# Nanobody design against bacterial UDP-glucose 4-epimerase

Target sequence, bacterial UDP-glucose 4-epimerase: MNLAVTGGAGFLGYHICKRLSDKFSKIVIIDIAEINKEEYPGNCTFFKVDVRDRQKLKSVLKEVDFVIHSAAALPLWKKKDIFDTNIEGTKNVLTAAEDNGIKRVIFVSSTAVYGVPEKHPIYEDDPLIGVGPYGESKIIAEKICEEFRQKEMCVPIVRPKTFIGTGRLGVFQELSMRM

Starting nanobody (VHH) sequence: QVQLQESGGGLVQAGGSLRLSCAASGGTSSIQSMAWFRQAPGKAREFAAGINWSDGSTDYEDSVKGRFTISRDNAKNTMYLQMNSLKPEDTAVYYCAASRGYLTYWPYWQYAMDYWGKGTQVTVSS

The two are predicted to dock like this:
Amino acid sequence: MNLAVTGGAGFLGYHICKRLSDKFSKIVIIDIAEINKEEYPGNCTFFKVDVRDRQKLKSVLKEVDFVIHSAAALPLWKKKDIFDTNIEGTKNVLTAAEDNGIKRVIFVSSTAVYGVPEKHPIYEDDPLIGVGPYGESKIIAEKICEEFRQKEMCVPIVRPKTFIGTGRLGVFQELSMRM
Amino acid sequence: QVQLQESGGGLVQAGGSLRLSCAASGGTSSIQSMAWFRQAPGKAREFAAGINWSDGSTDYEDSVKGRFTISRDNAKNTMYLQMNSLKPEDTAVYYCAASRGYLTYWPYWQYAMDYWGKGTQVTVSS
Repeated sequence: MNLAVTGGAGFLGYHICKRLSDKFSKIVIIDIAEINKEEYPGNCTFFKVDVRDRQKLKSVLKEVDFVIHSAAALPLWKKKDIFDTNIEGTKNVLTAAEDNGIKRVIFVSSTAVYGVPEKHPIYEDDPLIGVGPYGESKIIAEKICEEFRQKEMCVPIVRPKTFIGTGRLGVFQELSMRM
Repeated sequence: QVQLQESGGGLVQAGGSLRLSCAASGGTSSIQSMAWFRQAPGKAREFAAGINWSDGSTDYEDSVKGRFTISRDNAKNTMYLQMNSLKPEDTAVYYCAASRGYLTYWPYWQYAMDYWGKGTQVTVSS
């Protein structure tokens, strides 16, 4: 079985690739950032593709059986770029997966859906509903995932805590349960 | 369950005015934003105007800006759309929609709507 990981050059994406390399014959890494191939498992192949590019996504998802969609704009990006990447990018990944007959896409959301200020970390006791461009874009992306679920696609949603170290272990447990 | 009921649609001559209402009921404390969408014959449903419930901030699609005014009455859980200087191209079914999220970027409002009304017809004759 072949896995694709969008955002695979990021911190979470790297650890996804490393921990899951033994579970898959091939891992396709999709990111706009370059990677150091020596740091990645040998069954990883890198494609420099922006999730906003639907045609290239459709091409690189050929012969892929599972997708983990973890690509996202950084919280300090311009608002338009955050929305286009997180919302249109998610729609493009799901559409390209559908076009390739892929039935399972795991969407990596964020606890930022509970509403966080743009520049500080999320804590477990943060209010459930608040607004920042990053969190808003993830809420909307989750609704797009729900629309694709109605189209016979399995789209599990995982909401890791932000980049505080203790939350990272929990995301791998959630990914394992959804696989 | 949140329910949305539009009213105020009808036939109006070009240059005229019309006021749409959307009453929300059932679990309305979860609503953070509301919007009007419209669907002309043979076209996709498109955003027209939106309002956030907490602070009253608004947004408009470019073709209605300056002619349409969205407003709210929190006590009645009702949103209004005042449509002035109506044109034949404003002819559409107008839909009320509501979201549990605070929304800041109008091109993506359509993906965030949790509840939809059944729509009300607006016809602008030349």

The site lies mainly on two helical stretches of the target, Lys79 to Lys91 and Glu136 to Glu147. Charged side chains surround a hydrophobic patch formed by Phe83, Ile87, Ile139, Ile140 and Ile144. The starting nanobody meets this surface through its CDR3 loop. Residues are numbered sequentially along each chain, not by an antibody convention.

All structures and binding outcomes described here are computed, and none is measured. Each variant is made from the running best and compared with it.

## CDR3 near target Ile140, and CDR1

The first change is A112M, at a CDR3 alanine that rests against target Ile140 and Lys143. Predicted affinity decreases, and the starting design remains the running best. The variant cannot be placed reliably on the target, but a plausible explanation is that methionine is too long for the space the alanine fills.

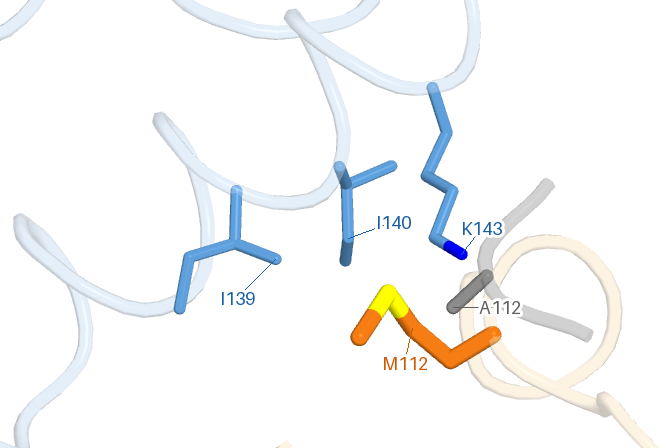
A112M beside target Ile139, Ile140 and Lys143, with the old side chain in gray, the new one in orange and target residues in blue. Throughout, dashed lines are the polar contacts of just the one model drawn; only those that persist from model to model count as bonds in the text.

S33T adds a methyl group to a CDR1 serine that has no lasting contact with the target. The variant is predicted to bind far better and becomes the running best. Thr33 makes no lasting contact either, but in CDR3, Tyr105 gains packing against target Lys80 and Tyr108 against target Asp84. The effect seems indirect, perhaps because the branched threonine helps position CDR3.

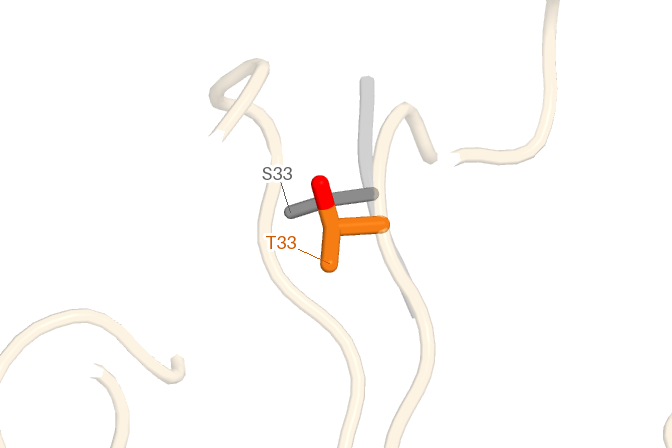
S33T in CDR1, with no target residue near enough to be drawn.

## CDR3 across the two helices

Y105L, Y111R and A112K come together. Binder Tyr105 lies against target Lys79, Lys80 and Phe83. Tyr111 hydrogen-bonds to target Lys91 and covers Ile140 and Ile144, while Ala112 also meets target Ile140. Predicted affinity decreases sharply, and the set is dropped. No dependable bound arrangement emerges. Losing two rings while adding positive charge near target lysines could explain this, though no single change can be blamed.

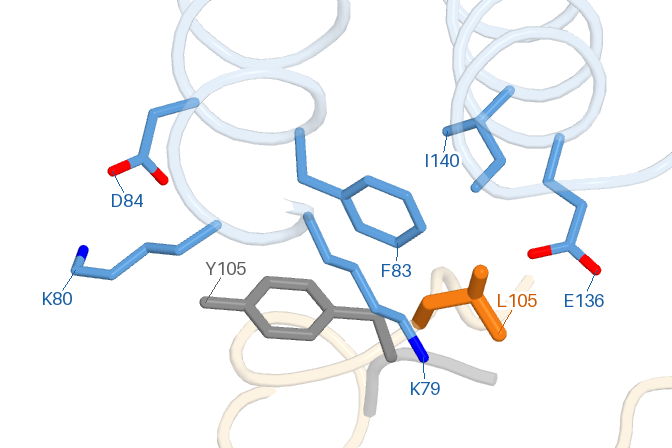
Y105L with target Lys79, Lys80, Phe83, Asp84, Glu136 and Ile140.

L103G removes a CDR3 side chain that only grazes target Glu136. The change is expected to hurt greatly, so leucine stays. The nanobody's position on the target becomes uncertain, which so light a contact does not explain. Glycine may make the loop too flexible to hold its binding shape.

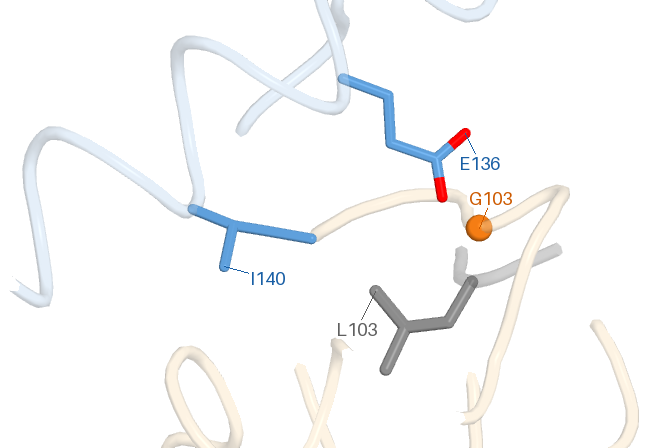
L103G near target Glu136 and Ile140.

A112S adds a hydroxyl to the alanine that sits against target Ile140. This variant is predicted to bind far worse and is set aside, with no reliable model of its complex. A hydroxyl is costly to bury against isoleucine without a hydrogen-bond partner. Taken with A112M, the result suggests that this position needs to be both small and nonpolar.

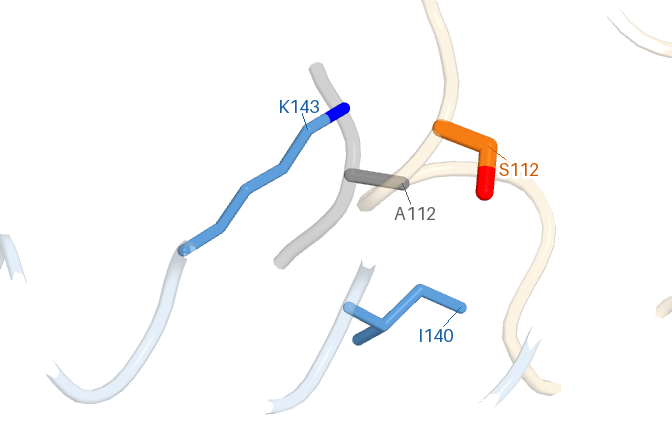
A112S beside target Ile140 and Lys143.

The next variant combines R100W, T104G and Y111M in CDR3. Binder Arg100 sits near the similarly charged target Lys143. Thr104 hydrogen-bonds to target Lys79 and Glu136 through both backbone and side chain, and Tyr111 contacts target Lys91, Ile140 and Ile144. Predicted affinity decreases steeply, leaving the running best with S33T alone. The new contacts cannot be assigned with confidence. Losing the threonine and tyrosine interactions may outweigh any relief from charge repulsion, but the effects are not separated.

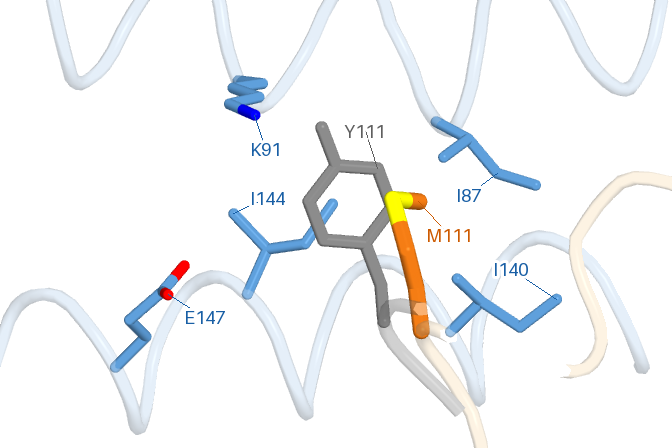
Y111M among target Ile87, Lys91, Ile140, Ile144 and Glu147.

## The early part of CDR3, and CDR2

G101M puts a long side chain on a CDR3 glycine that has no consistent target contact. Predicted affinity increases, and G101M joins S33T in the running best. Met101 lies against target Glu136, Ile139 and Ile140. Its flexible, nonpolar chain probably covers hydrophobic surface that glycine cannot reach.

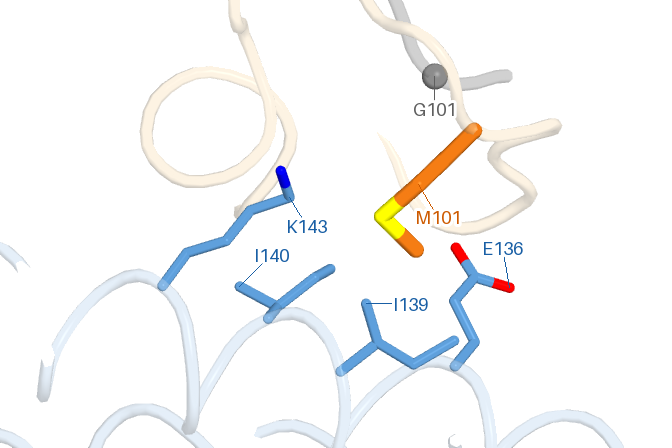
G101M with target Glu136, Ile139, Ile140 and Lys143.

Y102Q, L103G and Y105D alter the stretch that follows. Binder Tyr102 and Leu103 brush target Glu136, the leucine also grazing Ile140, while Tyr105 rests on target Lys79, Lys80 and Phe83. The combination is predicted to bind far worse and is not kept.

Gln102 still brushes target Glu136, Gly103 makes no lasting contact, and Asp105 forms a salt bridge with target Lys79. The nanobody shifts, bringing its Trp106 onto target Glu136 and Ile140 and its Pro107 onto target Ile87. Meanwhile, Thr104 loses its hydrogen bonds to target Lys79 and its backbone bond to Glu136. The new contacts apparently fail to make up for the original arrangement.

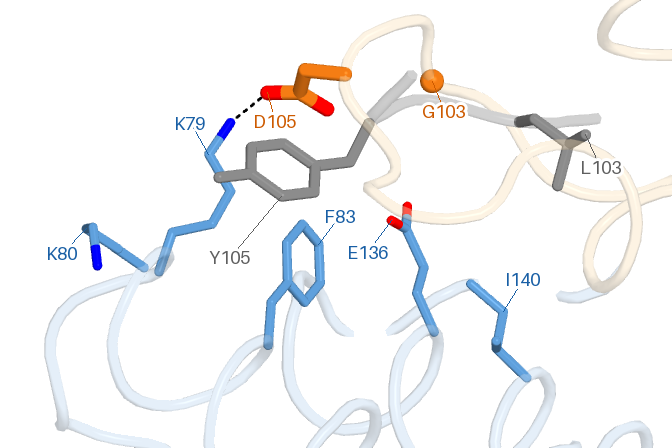
Y105D and L103G with target Lys79, Lys80, Phe83, Glu136 and Ile140.

N52R and S54K in CDR2 accompany S99D in CDR3. None of the original residues contacts the target consistently. The variant is predicted to bind better, and all three changes enter the running best. Asp99 forms a salt bridge with target Lys143, Ala112 gains a backbone hydrogen bond to that lysine, and binder Arg100 no longer sits close to it. Better charge matching is a likely reason. Arg52 and Lys54 make no lasting target contact, but their contribution cannot be separated from that of Asp99.

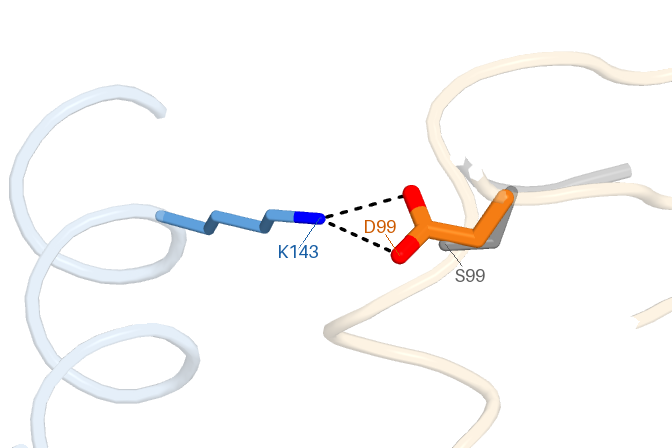
S99D beside target Lys143.

## The CDR3 tyrosines

Y111F removes the hydroxyl from a tyrosine that now lies against target Lys91 and Ile144, without its earlier hydrogen bond. Predicted affinity is about the same, and the running best keeps tyrosine. Phe111 touches the same residues, suggesting that the ring provides the useful contact.

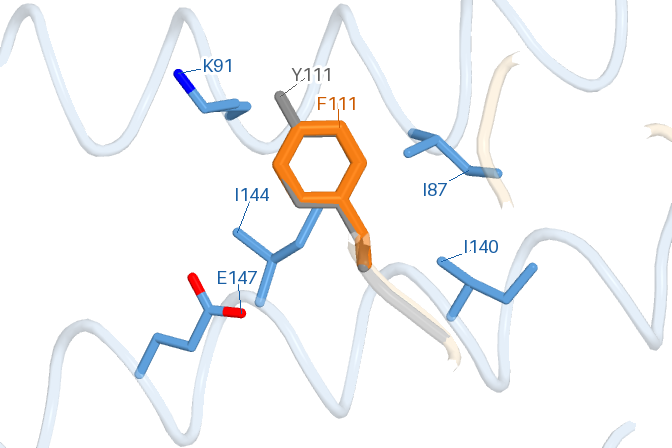
Y111F among target Ile87, Lys91, Ile140, Ile144 and Glu147.

Y105V, Y108D and Y111K replace three tyrosines at once. Binder Tyr105 covers target Lys79, Lys80 and Phe83, and Tyr111 meets target Lys91 and Ile144. Between them, Tyr108 lies across target Phe83, Asp84, Ile87 and Glu88 and hydrogen-bonds to Asp84. A large decrease in predicted affinity follows, and the changes are discarded. No convincing complex is modelled. Likely causes include lost aromatic surface and charge repulsion, since the aspartate would face target acids and the lysine would face target Lys91.

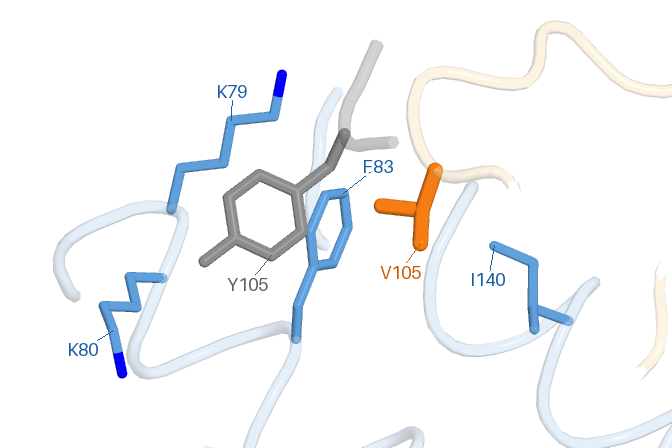
Y105V with target Lys79, Lys80, Phe83 and Ile140.

Y102H puts a smaller, more polar ring in place of the tyrosine that skims target Glu136. Predicted binding is essentially unchanged, so Tyr102 stays. His102 makes the same glancing contact, consistent with a position at the margin of the interface.

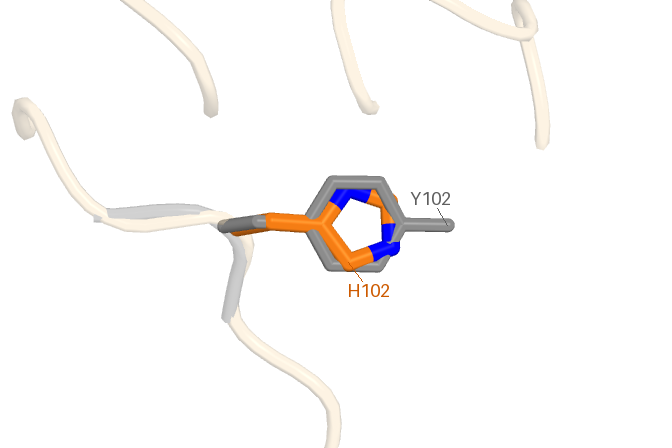
Y102H in CDR3, with no target residue near enough to be drawn.

Y105I changes only the tyrosine lying against target Lys79, Lys80 and Phe83. It is expected to hurt considerably and is not carried forward. Ile105 still reaches target Lys79 and Phe83 but misses Lys80. Binder Thr104 also loses its hydrogen bonds to target Lys79, and Tyr108 its contact with target Glu88. The broad ring probably supports neighboring contacts as well as making its own, which also fits the combined variants carrying leucine, aspartate or valine here.

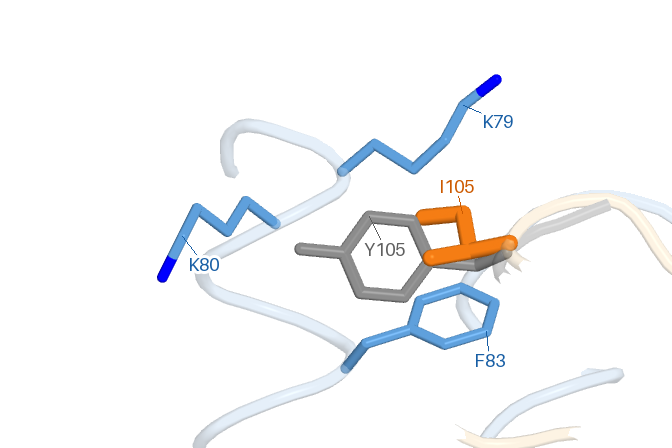
Y105I beside target Lys79, Lys80 and Phe83.

## CDR3 around target Glu136

T104N exchanges one polar side chain for another. Binder Thr104 rests against target Glu136 and makes backbone and side-chain hydrogen bonds to both Glu136 and Lys79. Predicted affinity decreases, and threonine is retained. Asn104 keeps the hydrogen bonds to target Glu136 but loses the packing there and the bonds to Lys79. Threonine's compact shape seems better suited to bridging the two helices.

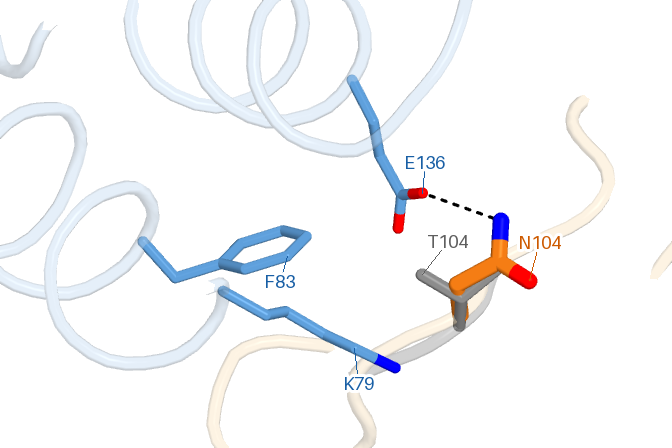
T104N with target Lys79, Phe83 and Glu136.

M101V, Y102G and L103F change consecutive residues. In the running best, Met101 contacts target Ile139, Tyr102 skims target Glu136, and Leu103 rests against that same glutamate. The variant is predicted to bind far worse and is dropped.

Val101 only grazes Leu128 in a target loop, and Gly102 stays lightly in touch with target Glu136. Phe103 spreads over target Glu136, Ile139, Ile140 and Lys143, and Tyr111 gains contact with target Ile140. However, target Lys143 loses its salt bridge with Asp99 and its hydrogen bond with the Ala112 backbone. The added packing may come at the expense of these polar contacts, though the individual changes are not isolated.

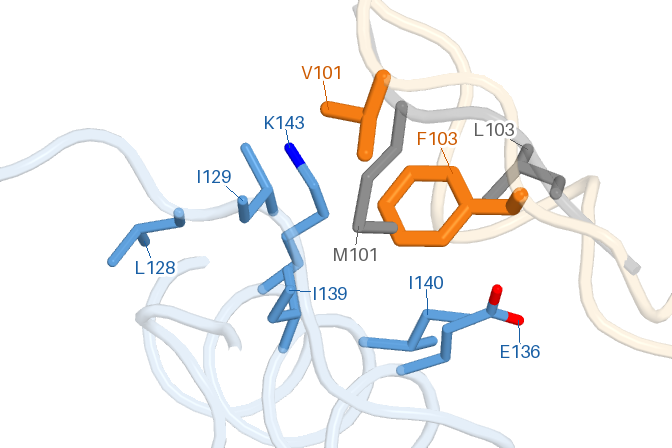
L103F and M101V with target Leu128, Ile129, Glu136, Ile139, Ile140 and Lys143.

## The whole interface

The best design overall carries S33T, N52R, S54K, S99D and G101M. It is predicted to bind far better than the starting nanobody, and its interface is modelled with confidence.

Final sequence: QVQLQESGGGLVQAGGSLRLSCAASGGTSSIQTMAWFRQAPGKAREFAAGIRWKDGSTDYEDSVKGRFTISRDNAKNTMYLQMNSLKPEDTAVYYCAADRMYLTYWPYWQYAMDYWGKGTQVTVSS

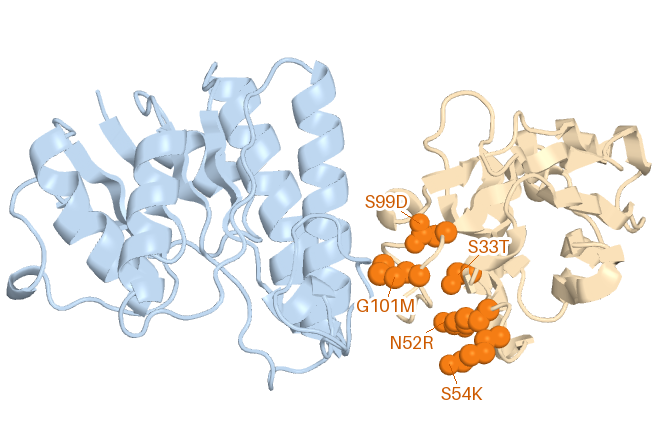
The whole final complex, with the target in pale blue, the binder in pale orange and side chains that differ from the start as orange spheres.

The predictions favor a CDR3 that lays aromatic rings across the target's helices: Tyr105 over target Lys79, Lys80 and Phe83, Tyr108 over target Phe83, Asp84, Ile87 and Glu88, and tyrosine or phenylalanine at 111 against target Lys91 and Ile144. They also favor Thr104 bridging target Lys79 and Glu136, methionine at 101 reaching target Ile139, and a small, nonpolar Ala112 against target Ile140. Binder Asp99 and Asp114 pair with target Lys143, although neither is tested alone. Away from the contacts, threonine is preferred to serine at binder position 33, while the marginal position 102 accepts tyrosine or histidine.

In the binder, the predictions argue against glycine at 103, asparagine at 104, a longer or polar residue at 112, and replacing the interface tyrosines with aliphatic or charged side chains. A new salt bridge or extra packing is not expected to help when it comes with the loss of the polar contacts at target Lys79, Glu136 or Lys143.